Student: The target is a helix-turn-helix transcriptional regulator from Lachnospiraceae: MAFAEINIQEIIQEKKNNSEEFYNTWKKSEDEYRLIAEMIELRKQKGISQTQLARTIGNRQQVISRIEKKENSPSLKMFCCILDSLGYELKIVKKN

The starting design is a 71-residue minibinder: SFASLFRSEEEFERFLAYLQRGESDAARAYRRAVRRGEITSNEEALRFLVEKFADDPELIFRAFLAFVEAQ

Here is the predicted structure of the unmutated complex.
């Protein structure tokens, strides 16, 4: 079986009595972490350090570091500022 | 899914190498399993991490973020 085709839901069901609830929690966390990972990758792709990003948005490097480590959650305002400095904006899209 | 976070099997292999060098709980558990011969493929490695950290997946996800930063 190809690596990308591994069914995480099946693995979780084999190990947990309350697999539906656990899978939903896992997926929610995965979505959040994927978004932060994409932010990190974009910053690095543009050659921007955490210090430079922090300076651009008027904050300290430690604040960026904690957000990227998922130690702190940013406010909506802060997250929008970070994305704007990287050339991105948030949009609300309808689920299919 | 957890596997969709990695763009390729090669990226997952680099993440595993990152864990080998790390000091996190995920890194320690992974190294122990490798030493015991419990992991012989990338598929077994992924299954181990999902099963071992099912109760606290943030331990794996935070290790993943650290890996992304180290690239």
């Amino acid at each position: 079986m190809a690596f990308a085709e591994i069914n995480i839901q099946e693995i979780i069901q084999e190990k947990k009595n309350n697999s539906e609830e656990f899978y939903n929690t896992w997926k929610k966390s995965e979505d959040e972490y994927r978004l932060i990972a994409e932010m990190i990758e974009l910053r690095k792709q543009k050659g921007i350090s955490q210090t430079q990003l922090a300076r651009t948005i008027g904050n300290r490097q430690q604040v960026i570091s904690r957000i990227e480590k998922k130690e702190n959650s940013p406010s909506l305002k802060m997250f929008c500022c970070i994305l704007d400095s990287l050339g991105y904006e948030l949009k609300i899209v309808k689920k299919n | 899914s957890f596997a969709s976070l990695f763009r390729s099997e090669e990226e997952f292999e680099r993440f595993l190498a990152y864990l080998q060098r790390g000091e996190s709980d995920a890194a320690r558990a992974y190294r122990r399993a490798v030493r015991r011969g419990e992991i012989t493929s990338n598929e077994e490695a992924l299954r181990f991490l999902v099963e071992k950290f099912a109760d606290d997946p943030e331990l794996i996800f935070r290790a993943f973020l650290a890996f992304v930063e180290a690239q």

How does it sit?

Tutor: Its fourth helix lies along the target from Trp26 to Lys44. Its third helix meets the target's N-terminal region, including Ile6, Ile8 and Ile11, while its opening loop and first helix gather around target Phe3. These structures, and the direction of every change in binding, are computed predictions that no measurement has confirmed. Each design mutates the best binder so far, the template.

Student: What does E58W do?

Tutor: Binder Glu58, in helix 4, only grazes target Tyr33. The predicted effect is strongly negative, and no reliable binding pose emerges. So slight an original contact doesn't explain the loss.

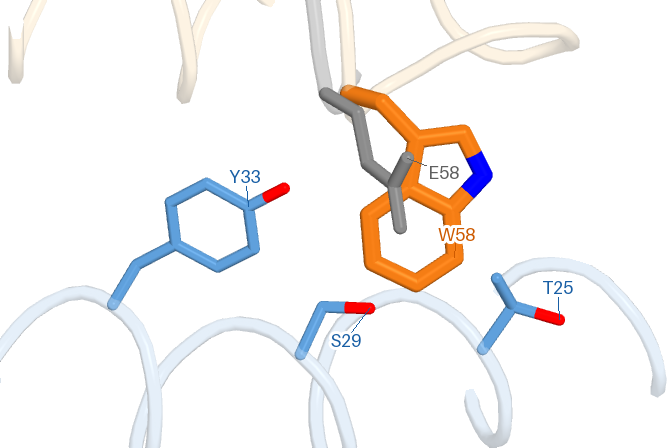
E58W near target Thr25, Ser29 and Tyr33, with the old side chain gray, the new one orange and target residues blue. In every panel, a dashed line is a polar contact in that particular model; a bond that most other predictions lack is treated as absent in the text.

Student: And R62Y?

Tutor: Arg62, also in helix 4, rests against target Tyr33 and hydrogen-bonds to the target's backbone at Lys70. This design is predicted to bind far more weakly and cannot be placed with confidence. A rigid ring probably cannot reproduce arginine's flexible reach to that backbone.

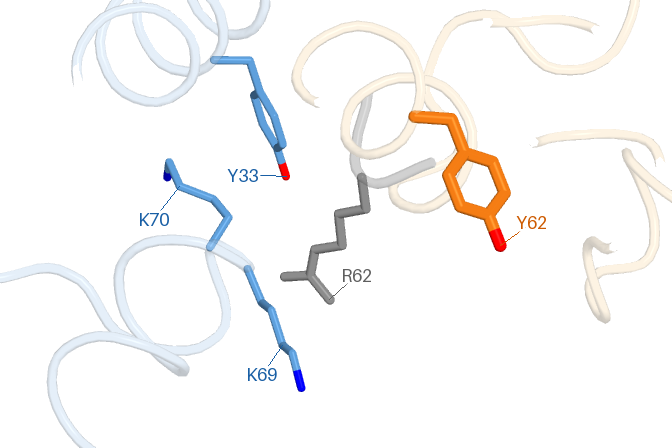
R62Y overlaid on the template's pose, near target Tyr33, Lys69 and Lys70.

Student: What about E69T?

Tutor: Late in helix 4, Glu69 forms a salt bridge with target Arg43 and a backbone hydrogen bond to target Lys44, but lies near target Glu68. The predicted effect is positive, and this becomes the template. Thr69 keeps the hydrogen bond and drops both charge interactions, so relief from repulsion may outweigh the lost bridge.

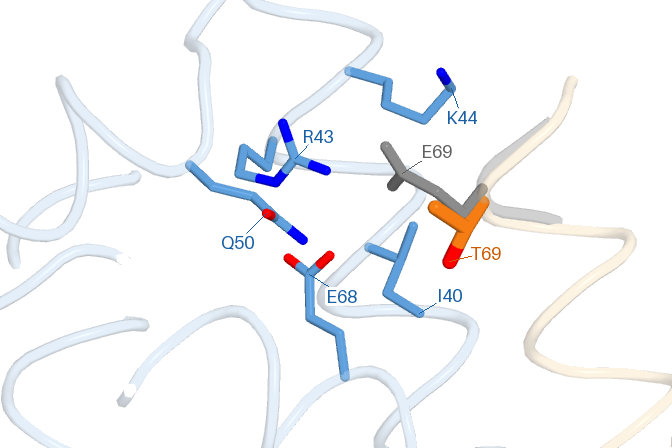
E69T with target Ile40, Arg43, Lys44, Gln50 and Glu68.

Student: How do D55N, E58P and R62Q fare together?

Tutor: In this template, loop residue Asp55 has no steady partner, Glu58 skims target Tyr33, and Arg62 holds target Tyr33 and Lys70. The design is predicted to bind more weakly. Gln62 still meets Tyr33 but loses the backbone bond, while the other two positions' contacts are unchanged. That bond may matter, or proline may disturb the helix.

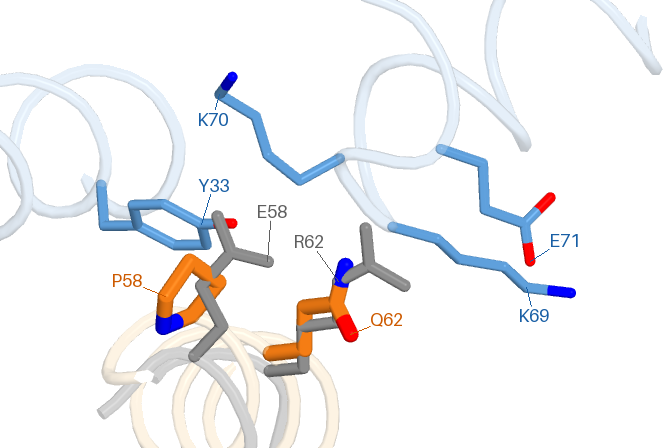
R62Q and E58P with target Tyr33, Lys69, Lys70 and Glu71.

Student: What happens with A54I?

Tutor: Ala54, in the loop after helix 3, just brushes target Phe22. The mutant is predicted to bind more tightly and is carried forward. Ile54 reaches target Ile12, Lys15 and Lys16, probably burying nonpolar surface, including the lysines' hydrocarbon stems, that alanine leaves open.

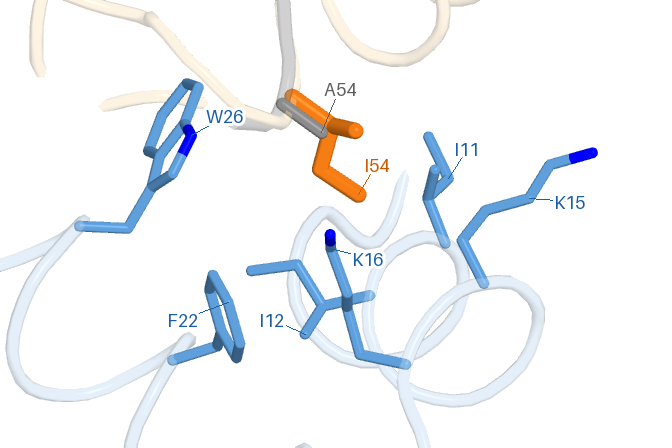
A54I among target Ile11, Ile12, Lys15, Lys16, Phe22 and Trp26.

Student: And V50Y, I54E and L65V?

Tutor: Val50, in helix 3, nestles against target Ile8, Ile11 and Trp26. Ile54 has the contacts just described, and Leu65, in helix 4, touches target Tyr33, Ile36, Ala37 and Lys70. The predicted effect is strongly negative, with no dependable pose. Crowding at 50, charge at 54 or shorter reach at 65 could each be responsible.

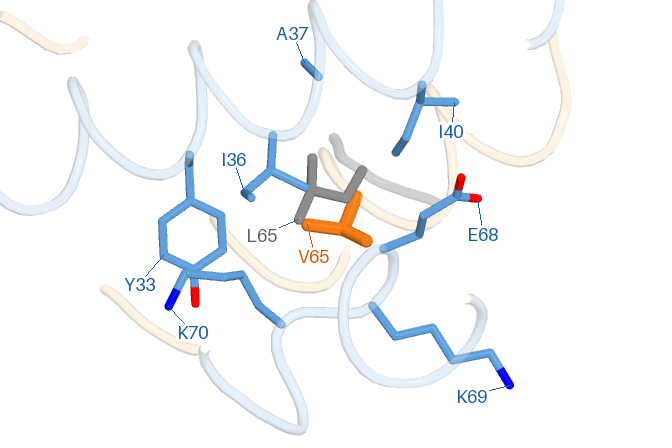
L65V overlaid on the template's pose, with target Tyr33, Ile36, Ala37, Ile40, Glu68, Lys69 and Lys70.

Student: What of E11D, L46W and F64N?

Tutor: Glu11, in helix 1, pairs with target Arg34 near target Glu41. Leu46, in helix 3, contacts target Phe3 and Ile6, and Phe64, in helix 4, covers target Ala37. Binding is predicted to be much weaker, and the pose is uncertain. Tryptophan may be too bulky, or asparagine too polar, but neither is tested alone.

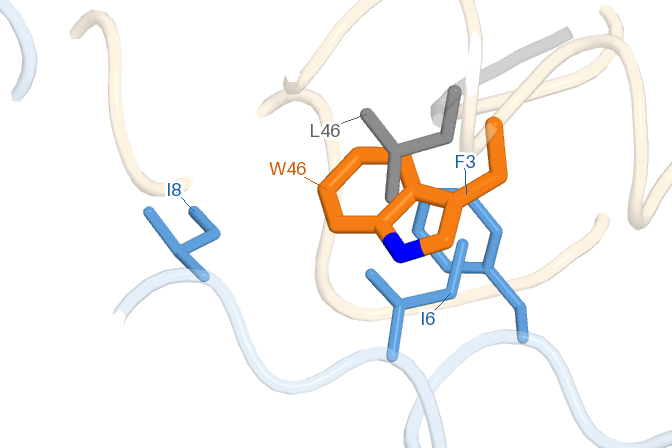
L46W overlaid on the template's pose, beside target Phe3, Ile6 and Ile8.

Student: How about S4G, L59I and F64Y?

Tutor: Ser4, in the opening loop, hydrogen-bonds to target Lys27. In helix 4, Leu59 has no steady target contact and Phe64 meets target Ala37. The predicted effect is positive, so all three enter the template. Gly4 makes a backbone hydrogen bond to target Arg34, Ile59 stays off the target, and Tyr64 keeps the Ala37 contact. Binder Leu5 now leans on Arg34, which binder Arg7 and Glu11 release, and binder Arg62 gains a hydrogen bond to target Tyr33. Glycine may let the loop settle differently, though no single mutation can take the credit.

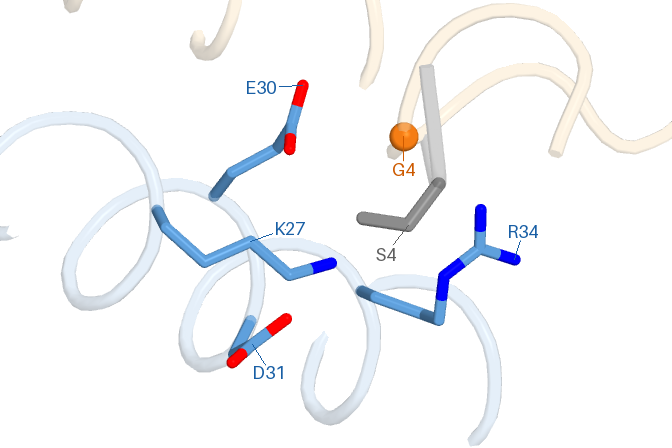
S4G with target Lys27, Glu30, Asp31 and Arg34.

Student: What do L5K, E58D and L65E do?

Tutor: Leu5 lies across target Glu30, Tyr33 and Arg34. Binder Glu58 and Leu65 also touch Tyr33, with Leu65 extending to target Ile36, Ala37 and Lys70. The design is predicted to bind far more weakly, with no trustworthy pose. Replacing two packed leucines with charged residues is a likely cause, since charges resist losing their water.

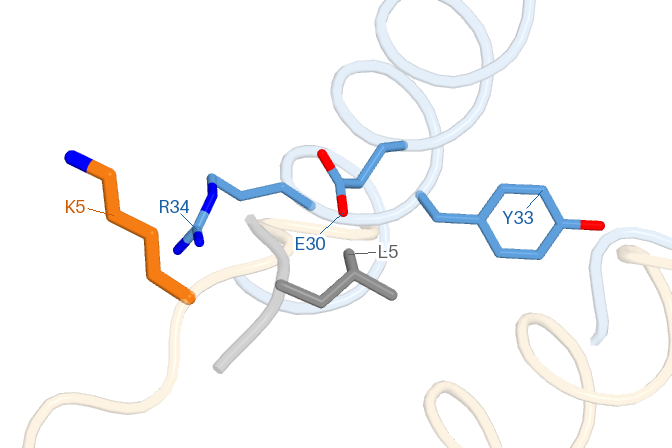
L5K overlaid on the template's pose, near target Glu30, Tyr33 and Arg34.

Student: And E11R?

Tutor: Glu11 sits near the like charge of target Glu41. Predicted binding is essentially unchanged, so the template stays. Arg11 forms a salt bridge with Glu41, but binder Leu5 loses its backbone bond to target Arg34, and the changes may offset each other.

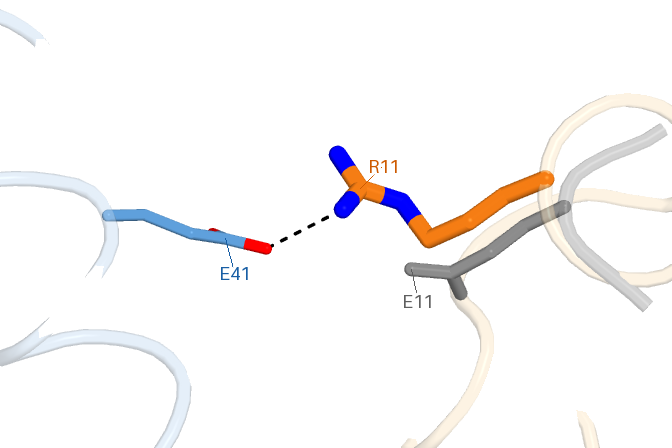
E11R beside target Glu41.

Student: What about R7K, E11D and V68I?

Tutor: Loop residue Arg7 bridges to target Glu41 while lying near target Arg34. Glu11 is also near Glu41, and Val68, in helix 4, touches both it and target Ile40. The predicted effect is about neutral, and none is kept. Lys7 preserves the bridge, Ile68 preserves the packing, and Asp11 has no steady contact. The replacements seem similar enough to be tolerated together.

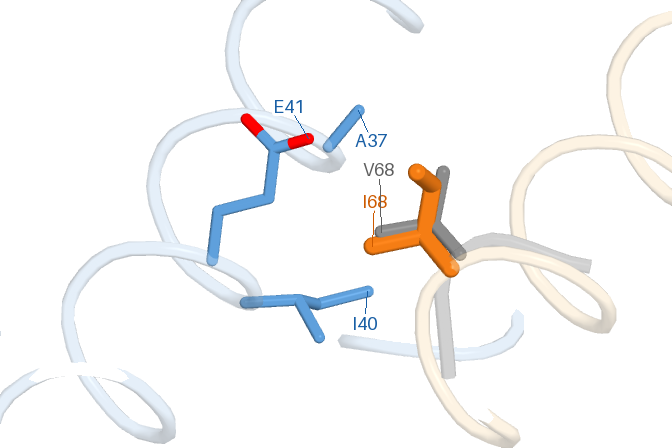
V68I with target Ala37, Ile40 and Glu41.

Student: How does F61I fare?

Tutor: Phe61, in helix 4, spans target Trp26, Ser29, Glu30 and Tyr33. The predicted effect is strongly negative. Ile61 retains only Tyr33, and binder Leu5 loses its packing against Glu30 and Arg34. A new salt bridge from binder Glu58 to target Lys70 doesn't compensate. The broad ring apparently fills a space that isoleucine cannot.

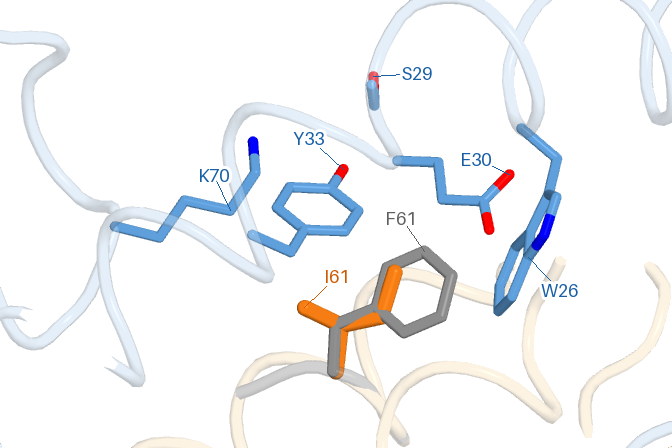
F61I with target Trp26, Ser29, Glu30, Tyr33 and Lys70.

Student: And F12H?

Tutor: Phe12, in helix 1, rests against target Phe3. With histidine, the design is predicted to bind much more weakly. His12 still touches Phe3, but binder Phe2 no longer does, and binder Leu5 loses contact with target Tyr33. A more polar ring may support the opening loop less well.

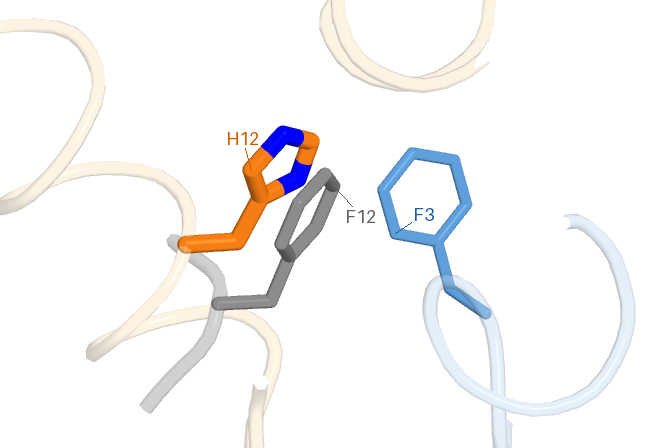
F12H beside target Phe3.

Student: What does F12A do there?

Tutor: It removes the ring that meets target Phe3, and the predicted effect is again strongly negative. Ala12 keeps a contact with Phe3, so that contact alone explains little. Binder Phe2 and Leu5 lose the same packing as before, suggesting that a large nonpolar residue at 12 organizes this region.

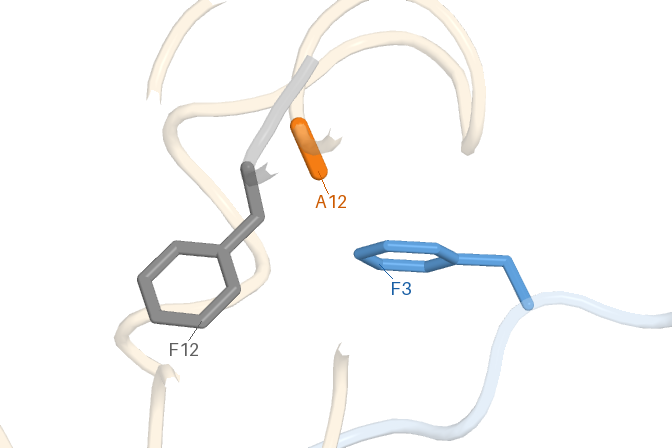
F12A beside target Phe3.

Student: What about N42E, Y64Q and T69S?

Tutor: Asn42, in helix 3, touches target Phe3, Tyr64 covers target Ala37, and Thr69 has its backbone bond to target Lys44. Much weaker binding is predicted. Ser69 keeps that bond, whereas Glu42 and Gln64 lose their contacts, making those two the likelier causes.

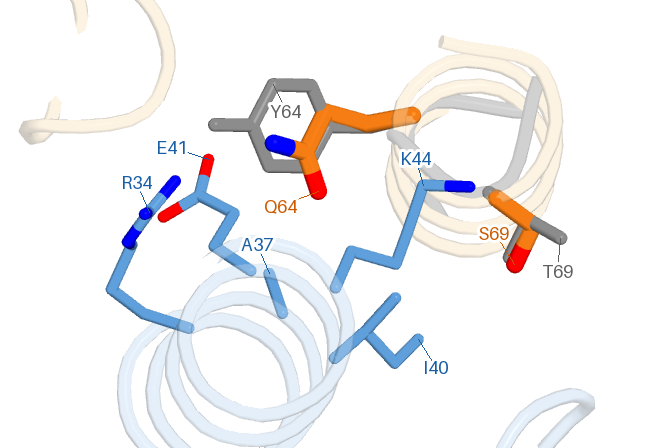
T69S and Y64Q with target Arg34, Ala37, Ile40, Glu41 and Lys44.

Student: And R62W?

Tutor: Arg62 lies against target Tyr33, hydrogen-bonding to it and to the target's Lys70 backbone. The predicted effect is strongly negative, leaving no credible pose. Like tyrosine, tryptophan probably cannot fit while supplying arginine's hydrogen bonds.

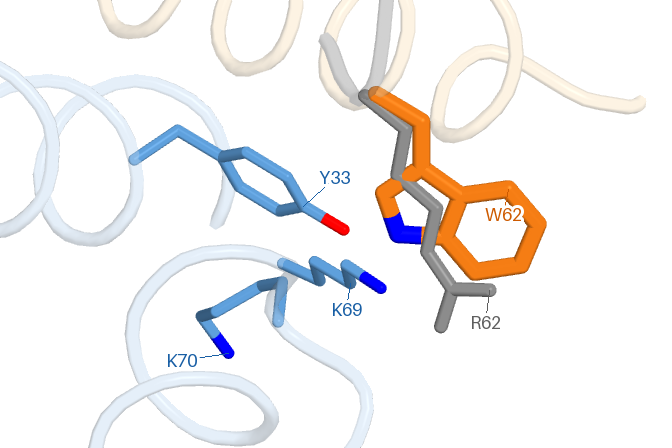
R62W overlaid on the template's pose, near target Tyr33, Lys69 and Lys70.

Student: How do L46R, F61N and L65A turn out?

Tutor: Leu46 contacts target Ile6, while Phe61 and Leu65 line the target helix on either side of its Tyr33. This design is predicted to bind far more weakly, and its placement is unresolved. Losing nonpolar packing at several sites is a plausible cause, though their shares cannot be separated.

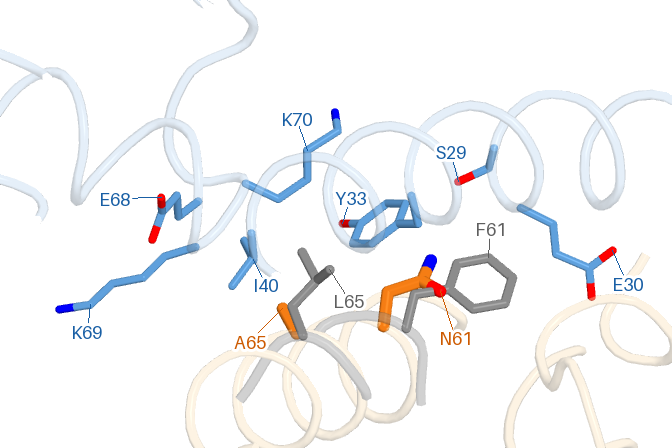
L65A and F61N overlaid on the template's pose, with target Ser29, Glu30, Tyr33, Ile40, Glu68, Lys69 and Lys70.

Student: What happens with A3R, R7E and N42R?

Tutor: Loop residue Ala3 grazes target Ile8 and Glu30, Arg7 pairs with target Glu41, and Asn42 touches target Phe3. The predicted effect is strongly negative. None of the new residues holds a steady contact, and binder Leu5 and Glu43 lose packing too. Reversing the charge facing Glu41 may contribute.

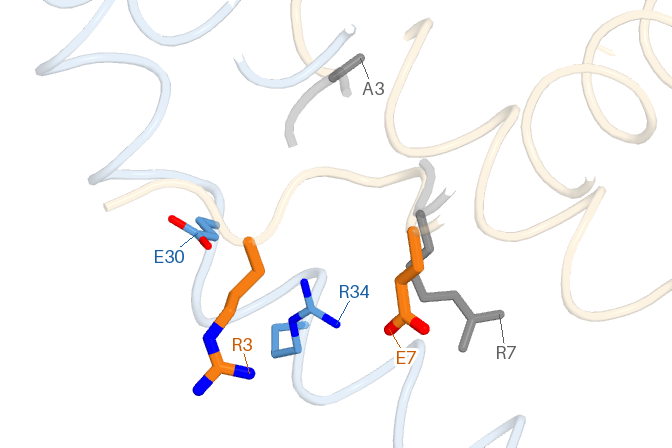
R7E and A3R near target Glu30 and Arg34, with the template overlaid on the new pose.

Student: And R47S?

Tutor: Arg47, in helix 3, lies along target Ile11 and forms a salt bridge with target Glu14. The mutant is predicted to bind more weakly. Ser47 hardly reaches Ile11 and the bridge is gone, so arginine's length and charge probably both help.

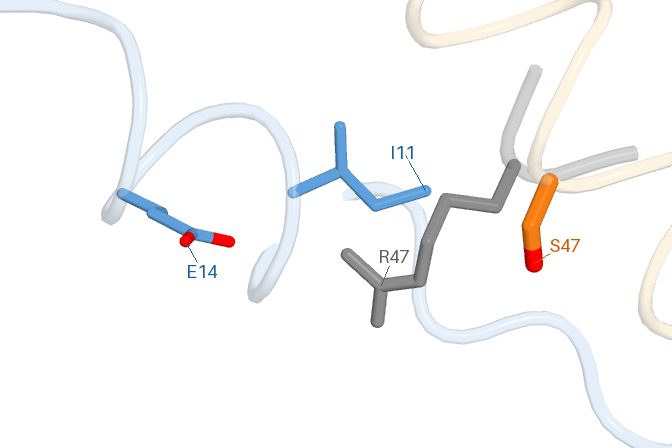
R47S with target Ile11 and Glu14.

Student: Which design is best overall?

Tutor: The one carrying S4G, A54I, L59I, F64Y and E69T. Its interface is modelled with confidence, and it is predicted to bind far more tightly than the start. Its sequence is: SFAGLFRSEEEFERFLAYLQRGESDAARAYRRAVRRGEITSNEEALRFLVEKFIDDPEIIFRAYLAFVTAQ

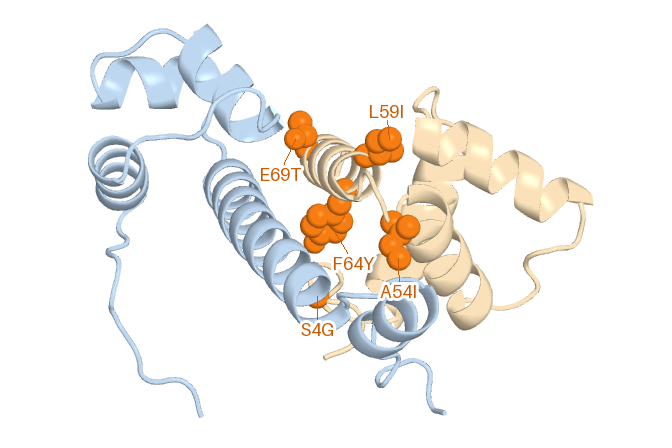
The final complex, with the target pale blue, the binder pale orange and side chains that differ from the start as orange spheres.

Student: So what does this target want from a binder?

Tutor: The predictions favor nonpolar cover over two regions. Along the target helix bearing Tyr33, that means a broad ring at binder position 61 and, judging only from combined mutations, leucines at 5 and 65 and an aromatic residue at 64. At the target's N-terminal region, it means binder Phe12 and Ile54, probably supported by Leu46 and Val50.

Around this packing, they favor arginine at 62 to reach the target's Lys70 backbone, arginine at 47 to pair with target Glu14, and neutral threonine over glutamate at 69, near target Glu68. Glycine at 4 and a positive charge at 7 may help, while position 11 accepts either charge.

They argue against aromatic rings at 62, tryptophan at 58, and shrinking the packed nonpolar residues or making them polar. An added salt bridge appears to be a poor substitute for that packing.